The target is a bacterial carbonic anhydrase: MNKHNCQNIVFHCIDFRLINETNDFIKNNYGECDIVSVAGSSKEIADGNNYLLKQIEISHNLHHSVKVILIHHSDCGAYKASYQFNNSKEEKDKQVEDMLKTELIIKEKFPDMTVEKVWAELEEDNVIFSKI

The starting design is a 93-residue minibinder: NVSEEELIEVIEKYDIKDLFVQVALKNMIEYGGEGLGLKENLKELVSILSKFKKFEERVKKEGDENSPESKAERQALKDELFAFYAKVFKAIQ

Predicted starting complex, target first:
């Protein structure tokens, strides 16, 4: 274990249905990470929430992280509470749009960090993770 | 269609200093490739960059970068650029 260093900070949704699969995905692909579990993942950063940006700043300055991982998932309660979608494609489009916006916000504020965007699709008996 | 070289030439012509614009353009080149190659999309991008350039020149001349009016104008331009980027990204996905 590095003393106080980790390469990555991850944002993912609080949704209990995915928590085990999400933790496994994070561990297998990124190792030890700072973790921010928040309803809608990066939704609040896209909406202008400075508190969540502060979490990235803390991770970058104190743990020397260089990459932000945004994990959004299908059938998200936070998104359905905020928006009216006619179908799942419209929801995914909005979530992807927010991940794109969050990426630009992060890169502007932390020019030496990179961002990865991940989509977690809830299926009947598994969760499929793909890179956006 | 417009080549990556032509796109870079257009971007460099405007010499936009705003970091948000620079990050957005870099991401568009990296992720938006062929979508940016459509002439209609390039024309829209040029219009947006022209507005940013005029904004930067006005703010530099008047020294009012931090005024509420200038902050609101910059935010509107950022929103316009982002809406363009999201459209181009969606078209190639």

The site lies mainly along a helical stretch of the target, where hydrophobic Val96, Leu100 and Leu104 sit among charged residues, including Glu97, Glu103, Lys107 and Glu108. The binder meets it with helices 2 and 4. Every structure and outcome here is computed by a structure prediction model, and no binding has been measured.

Problem: Binder loop residue Asp18 sits near the like charge of target Glu108, with which Lys78 in helix 4 forms a salt bridge. What do Asp18Arg and Lys78Thr do?

Solution: The mutant comes out far behind in the prediction, with no reliable placement on the target. Removing the repulsion apparently cannot make up for losing the lysine, though either substitution could be responsible.

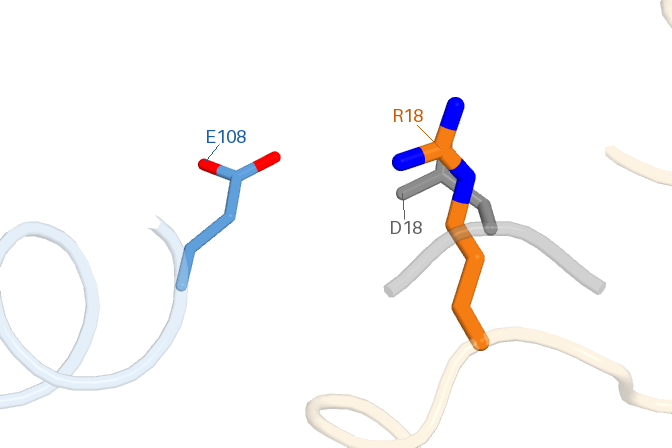
Asp18Arg overlaid on the earlier pose near target Glu108, with the old side chain gray, the new one orange and the target's residues blue. The close-ups each come from a single predicted structure, whose polar contacts are dashed; only those that persist from model to model count as bonds in the text.

Problem: Arg74 and Lys78, in binder helix 4, both form salt bridges with target Glu108. How does Arg74His with Lys78Arg fare?

Solution: It falls far behind the starting design, and its docking is uncertain. Histidine is shorter than arginine and mostly neutral, so a lost bridge is a plausible cause.

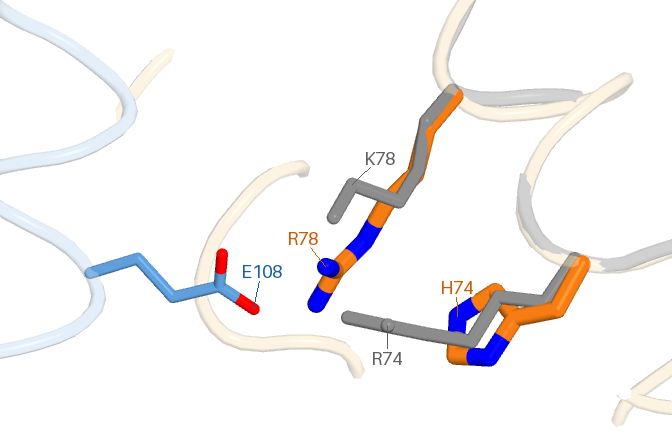
Lys78Arg and Arg74His overlaid on the earlier pose, with target Glu108.

Problem: In binder helix 2, Leu19 touches target Glu108, Val23 touches Leu104 and Lys107, and Asn27 hydrogen-bonds to Glu103 and Lys107. Phe89 in helix 4 covers target Val96, Leu100 and Ile132. What follows from Leu19Ser, Val23Ile, Asn27Glu and Phe89Ile?

Solution: The prediction puts this mutant behind. Ser19 hydrogen-bonds to target Glu108, and Ile23 trades target Leu104 for Glu108. Glu27 pairs with target Lys107 but sits near Glu103, while Ile89 keeps only Leu100. Repulsion and thinner hydrophobic packing probably outweigh the new polar contacts.

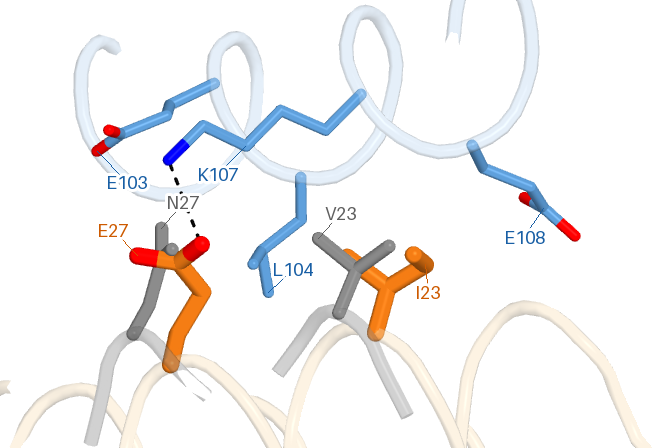
Asn27Glu and Val23Ile with target Glu103, Leu104, Lys107 and Glu108.

Problem: Binder Leu19 rests against target Glu108, and Ala86 in helix 4 only grazes target Glu97. What about Leu19Arg with Ala86Leu?

Solution: This pair comes out ahead and becomes the working design. Arg19 hydrogen-bonds to the backbone of target Glu108 and reaches Pro111, while Leu86 lies against target Glu97. Both longer side chains may help by extending the interface, even though binder Lys90 loses its bridge to target Asp93.

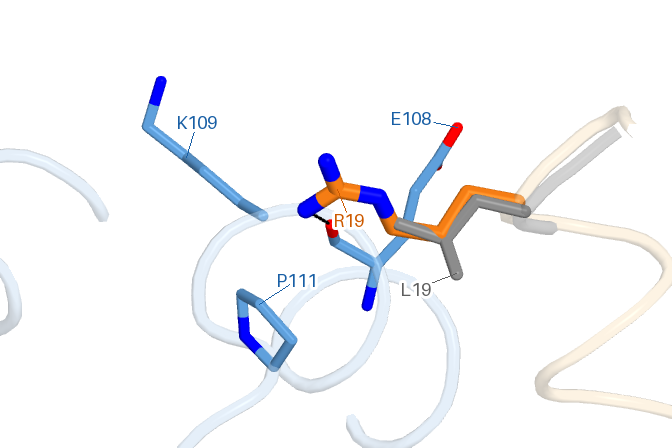
Leu19Arg with target Glu108, Lys109 and Pro111.

Problem: Binder Arg19 and Leu86 hold those contacts, Glu30 in helix 2 has no steady partner, and Phe82 in helix 4 spans target Glu97, Leu100, Lys101 and Leu104. Where do Arg19Tyr, Glu30Lys, Phe82His and Leu86Tyr lead?

Solution: The mutant lands far behind, without a dependable pose. A polar histidine may suit the target's leucines poorly, but its effect cannot be separated from the others.

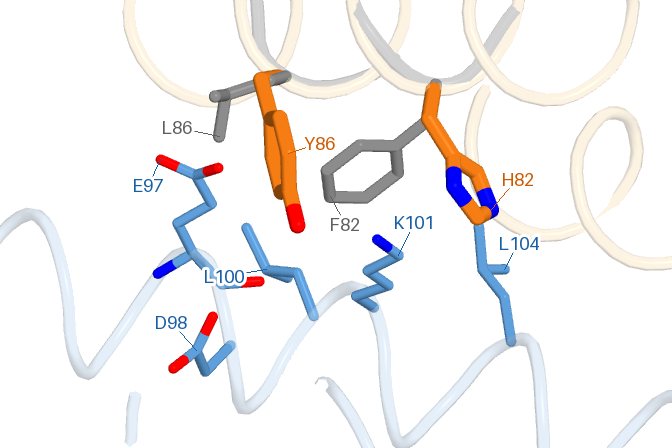
Phe82His and Leu86Tyr overlaid on the earlier pose, with target Glu97, Asp98, Leu100, Lys101 and Leu104.

Problem: In binder helix 2, Asn27 hydrogen-bonds to target Lys107, while Tyr31 makes no lasting contact. What happens with Asn27Tyr and Tyr31His?

Solution: In the prediction they come out far behind. Tyr27 presses on target Glu103 and Leu104 without the hydrogen bond, His31 finds no partner, and binder Val23 loses Leu104. The ring at 27 may be too bulky for the helix to sit closely.

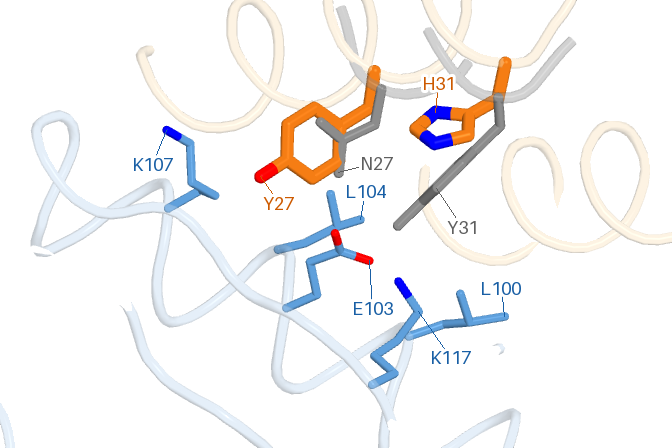
Asn27Tyr and Tyr31His with target Leu100, Glu103, Leu104, Lys107 and Lys117.

Problem: In binder helix 2, Ala24 touches target Leu104 and Glu30 is free. In helix 4, Tyr85 covers target Leu100 and Leu104, and Phe89 now only brushes Leu100. How do Ala24Met, Glu30Arg, Tyr85Phe and Phe89Tyr compare?

Solution: Together they finish far behind the working design. Met24 still touches target Leu104 and Tyr89 reaches Val96, but Phe85 loses Leu104, Arg30 approaches target Lys117, and binder Asn27 loses its hydrogen bond. Repulsion and the lost contacts could each contribute.

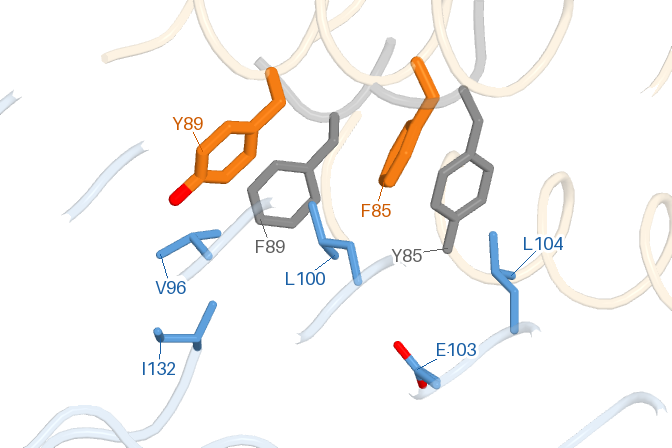
Tyr85Phe and Phe89Tyr with target Val96, Leu100, Glu103, Leu104 and Ile132.

Problem: Binder Arg19 engages target Glu108 and Pro111, and binder Tyr85 lies over Leu100 and Leu104. What comes of Arg19Asp with Tyr85Val?

Solution: The result is far behind in the prediction. The binder shifts, with Asp19 against target Lys107 and Val85 out of contact. Valine is probably too short to reach the leucines, and aspartate a poor neighbor for target Glu108.

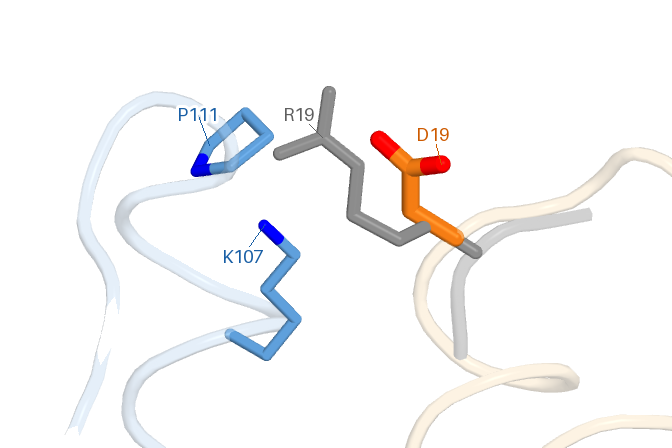
Arg19Asp with target Lys107 and Pro111, the old binder overlaid on the new pose.

Problem: Glu4 in binder helix 1 has no steady contact, and binder Phe89 skims target Leu100. What do Glu4Pro and Phe89Tyr bring?

Solution: They come out ahead, and both join the working design. Tyr89 settles against target Val96 and Leu100, while Pro4 stays clear of the target. Better coverage of the hydrophobic patch is the likelier explanation, although the proline could act indirectly.

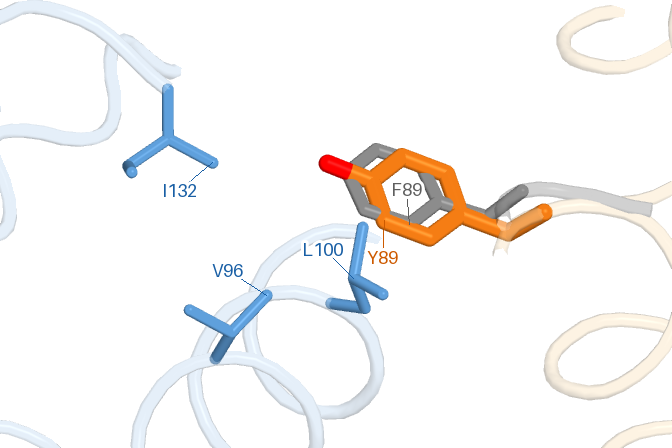
Phe89Tyr with target Val96, Leu100 and Ile132.

Problem: Binder Glu30 now grazes target Lys107, and binder Arg74 bridges to Glu108. How does Glu30Arg with Arg74Asn turn out?

Solution: This mutant is predicted to fall behind. Neither new side chain holds a contact, and binder Asn27 loses its bond to target Lys107, though Arg19 picks up packing against target Pro111. The missing salt bridge is a likely cost, consistent with the earlier Arg74His mutant.

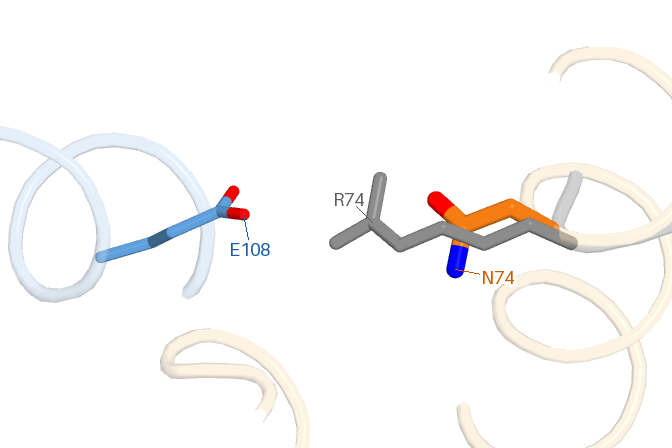
Arg74Asn with target Glu108.

Problem: Binder Asn27 hydrogen-bonds to target Lys107, whereas Leu7, Lys26 and Lys90, in binder helices 1, 2 and 4, lack steady partners. What is the effect of Leu7Ile, Lys26Glu, Asn27Ala and Lys90Arg?

Solution: The prediction places the mutant ahead, and all four carry forward. Arg90 bridges to target Glu97 and hydrogen-bonds to the backbone of target Asp93. Ala27 only brushes target Leu104, binder Ala24 loses that residue, and Ile7 and Glu26 remain free. Binder Tyr31 now leans on target Glu103. The gain may come from the arginine's reach, the room left by alanine, or both.

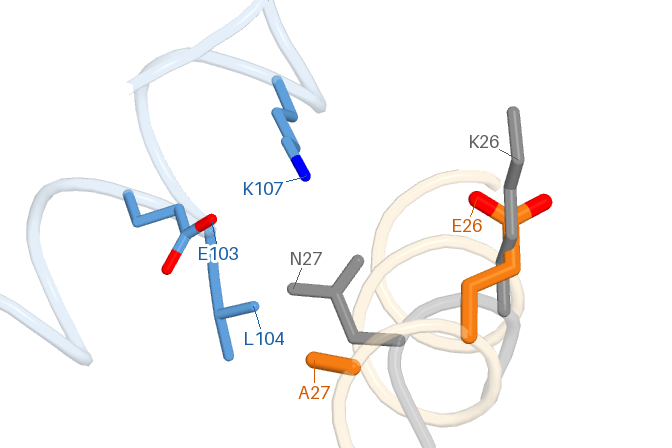
Asn27Ala and Lys26Glu with target Glu103, Leu104 and Lys107.

Problem: In binder helix 2, Phe20 touches target Leu104 and Glu108, and Tyr31 now hydrogen-bonds to target Glu103 and Lys117. Binder Arg74 bridges to Glu108, and Phe82 spans target Glu97, Leu100, Lys101 and Leu104. What about Phe20Ile, Tyr31Phe, Arg74Tyr and Phe82Met?

Solution: The combination comes out far behind and yields no trustworthy pose. It removes two packing rings, a hydrogen-bonding hydroxyl and a positive charge, any of which might matter.

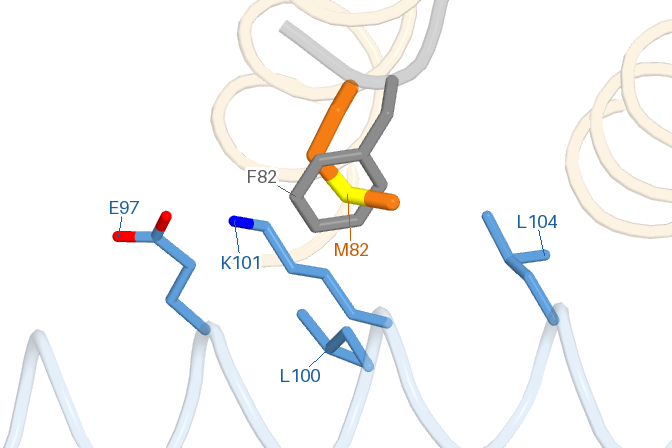
Phe82Met with target Glu97, Leu100, Lys101 and Leu104.

Problem: Binder loop residues Asp64 and Gln93 make no steady target contact. What do Asp64Thr and Gln93Asn do?

Solution: The mutant is about level with the working design, which stays unchanged. Neither new residue engages the target, which probably explains the tie.

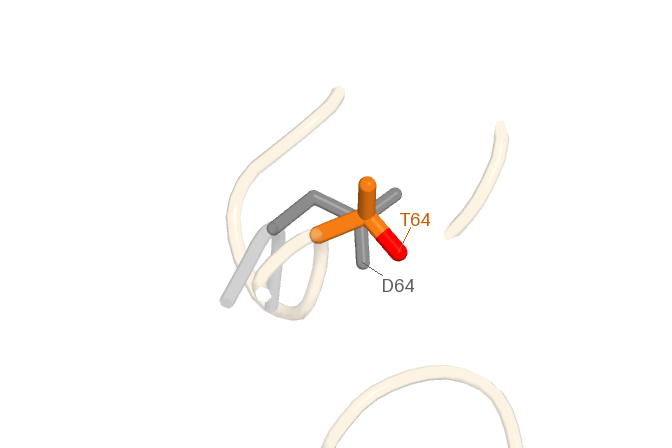
Asp64Thr, with no target residue near enough to draw.

Problem: Binder Ala27 lightly touches target Leu104, and binder Tyr89 covers Val96 and Leu100. How do Ala27Glu and Tyr89Leu fare?

Solution: They drop far behind in the prediction. Glu27 again pairs with target Lys107 while sitting near Glu103, Leu89 keeps only target Leu100, and binder Tyr31 loses its hold on Glu103 and Lys117. Glutamate may disturb that tyrosine, while leucine covers less than the ring it replaces.

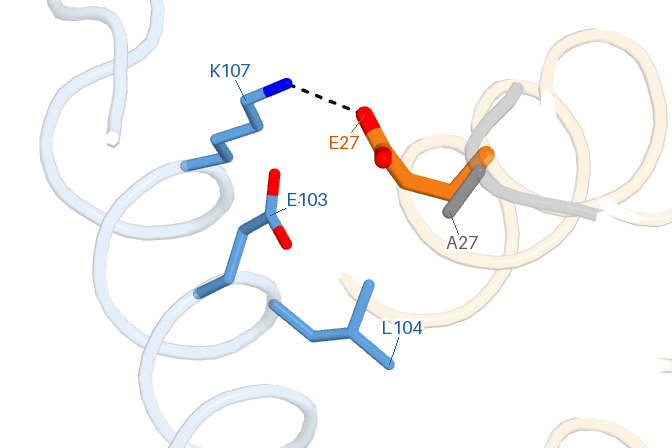
Ala27Glu with target Glu103, Leu104 and Lys107.

Problem: The binder's Glu9, in helix 1, and Asp15, in a loop, have no regular target partners. What follows from Glu9Lys and Asp15Asn?

Solution: The prediction is essentially even, and neither is kept. Both positions stay out of contact, so their charge seems to matter little.

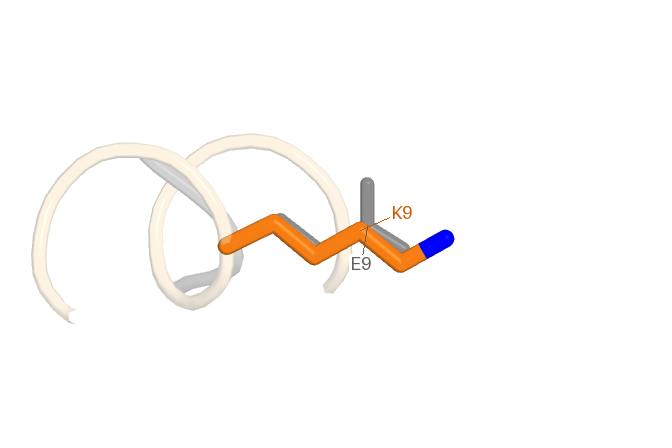
Glu9Lys, with no target residue within drawing range.

Problem: Neither binder Val2, in a loop, nor Ile11, in helix 1, holds a target contact. Where do Val2Leu and Ile11Val leave the design?

Solution: Roughly tied, so the working design stands. These conservative substitutions add no contacts and presumably leave the fold intact.

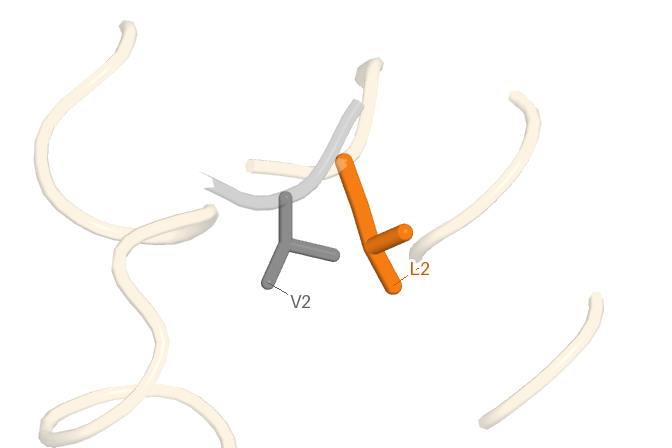
Val2Leu, with no target residue close enough to show.

The best design overall comes out far ahead of the start in the prediction. It carries Glu4Pro, Leu7Ile, Leu19Arg, Lys26Glu, Asn27Ala, Ala86Leu, Phe89Tyr and Lys90Arg.

Its sequence is: NVSPEEIIEVIEKYDIKDRFVQVALEAMIEYGGEGLGLKENLKELVSILSKFKKFEERVKKEGDENSPESKAERQALKDELFAFYLKVYRAIQ

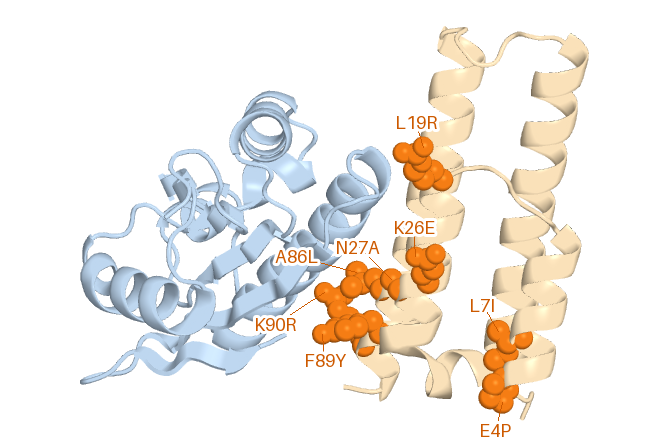
The final complex, with the target pale blue, the binder pale orange and side chains that differ from the start as orange spheres.

Because every mutant combines substitutions, the preferences of single positions are inferences. The predictions favor an aromatic center, with binder Phe20, Phe82, Tyr85 and Tyr89, helped by Val23, covering the target's Val96, Leu100 and Leu104. Around it they favor positive side chains facing the target's acids: binder Arg19, Arg74 and Lys78 at Glu108, and Arg90, beside the packing Leu86, at Glu97. A small residue at binder position 27 appears to leave Tyr31 free to hydrogen-bond to target Glu103 and Lys117.

The predictions disfavor mutants that put glutamate or a bulky ring at binder position 27, an acid at 19 or a positive charge at 30, as well as those that shrink the central aromatics or give up a salt bridge to target Glu108.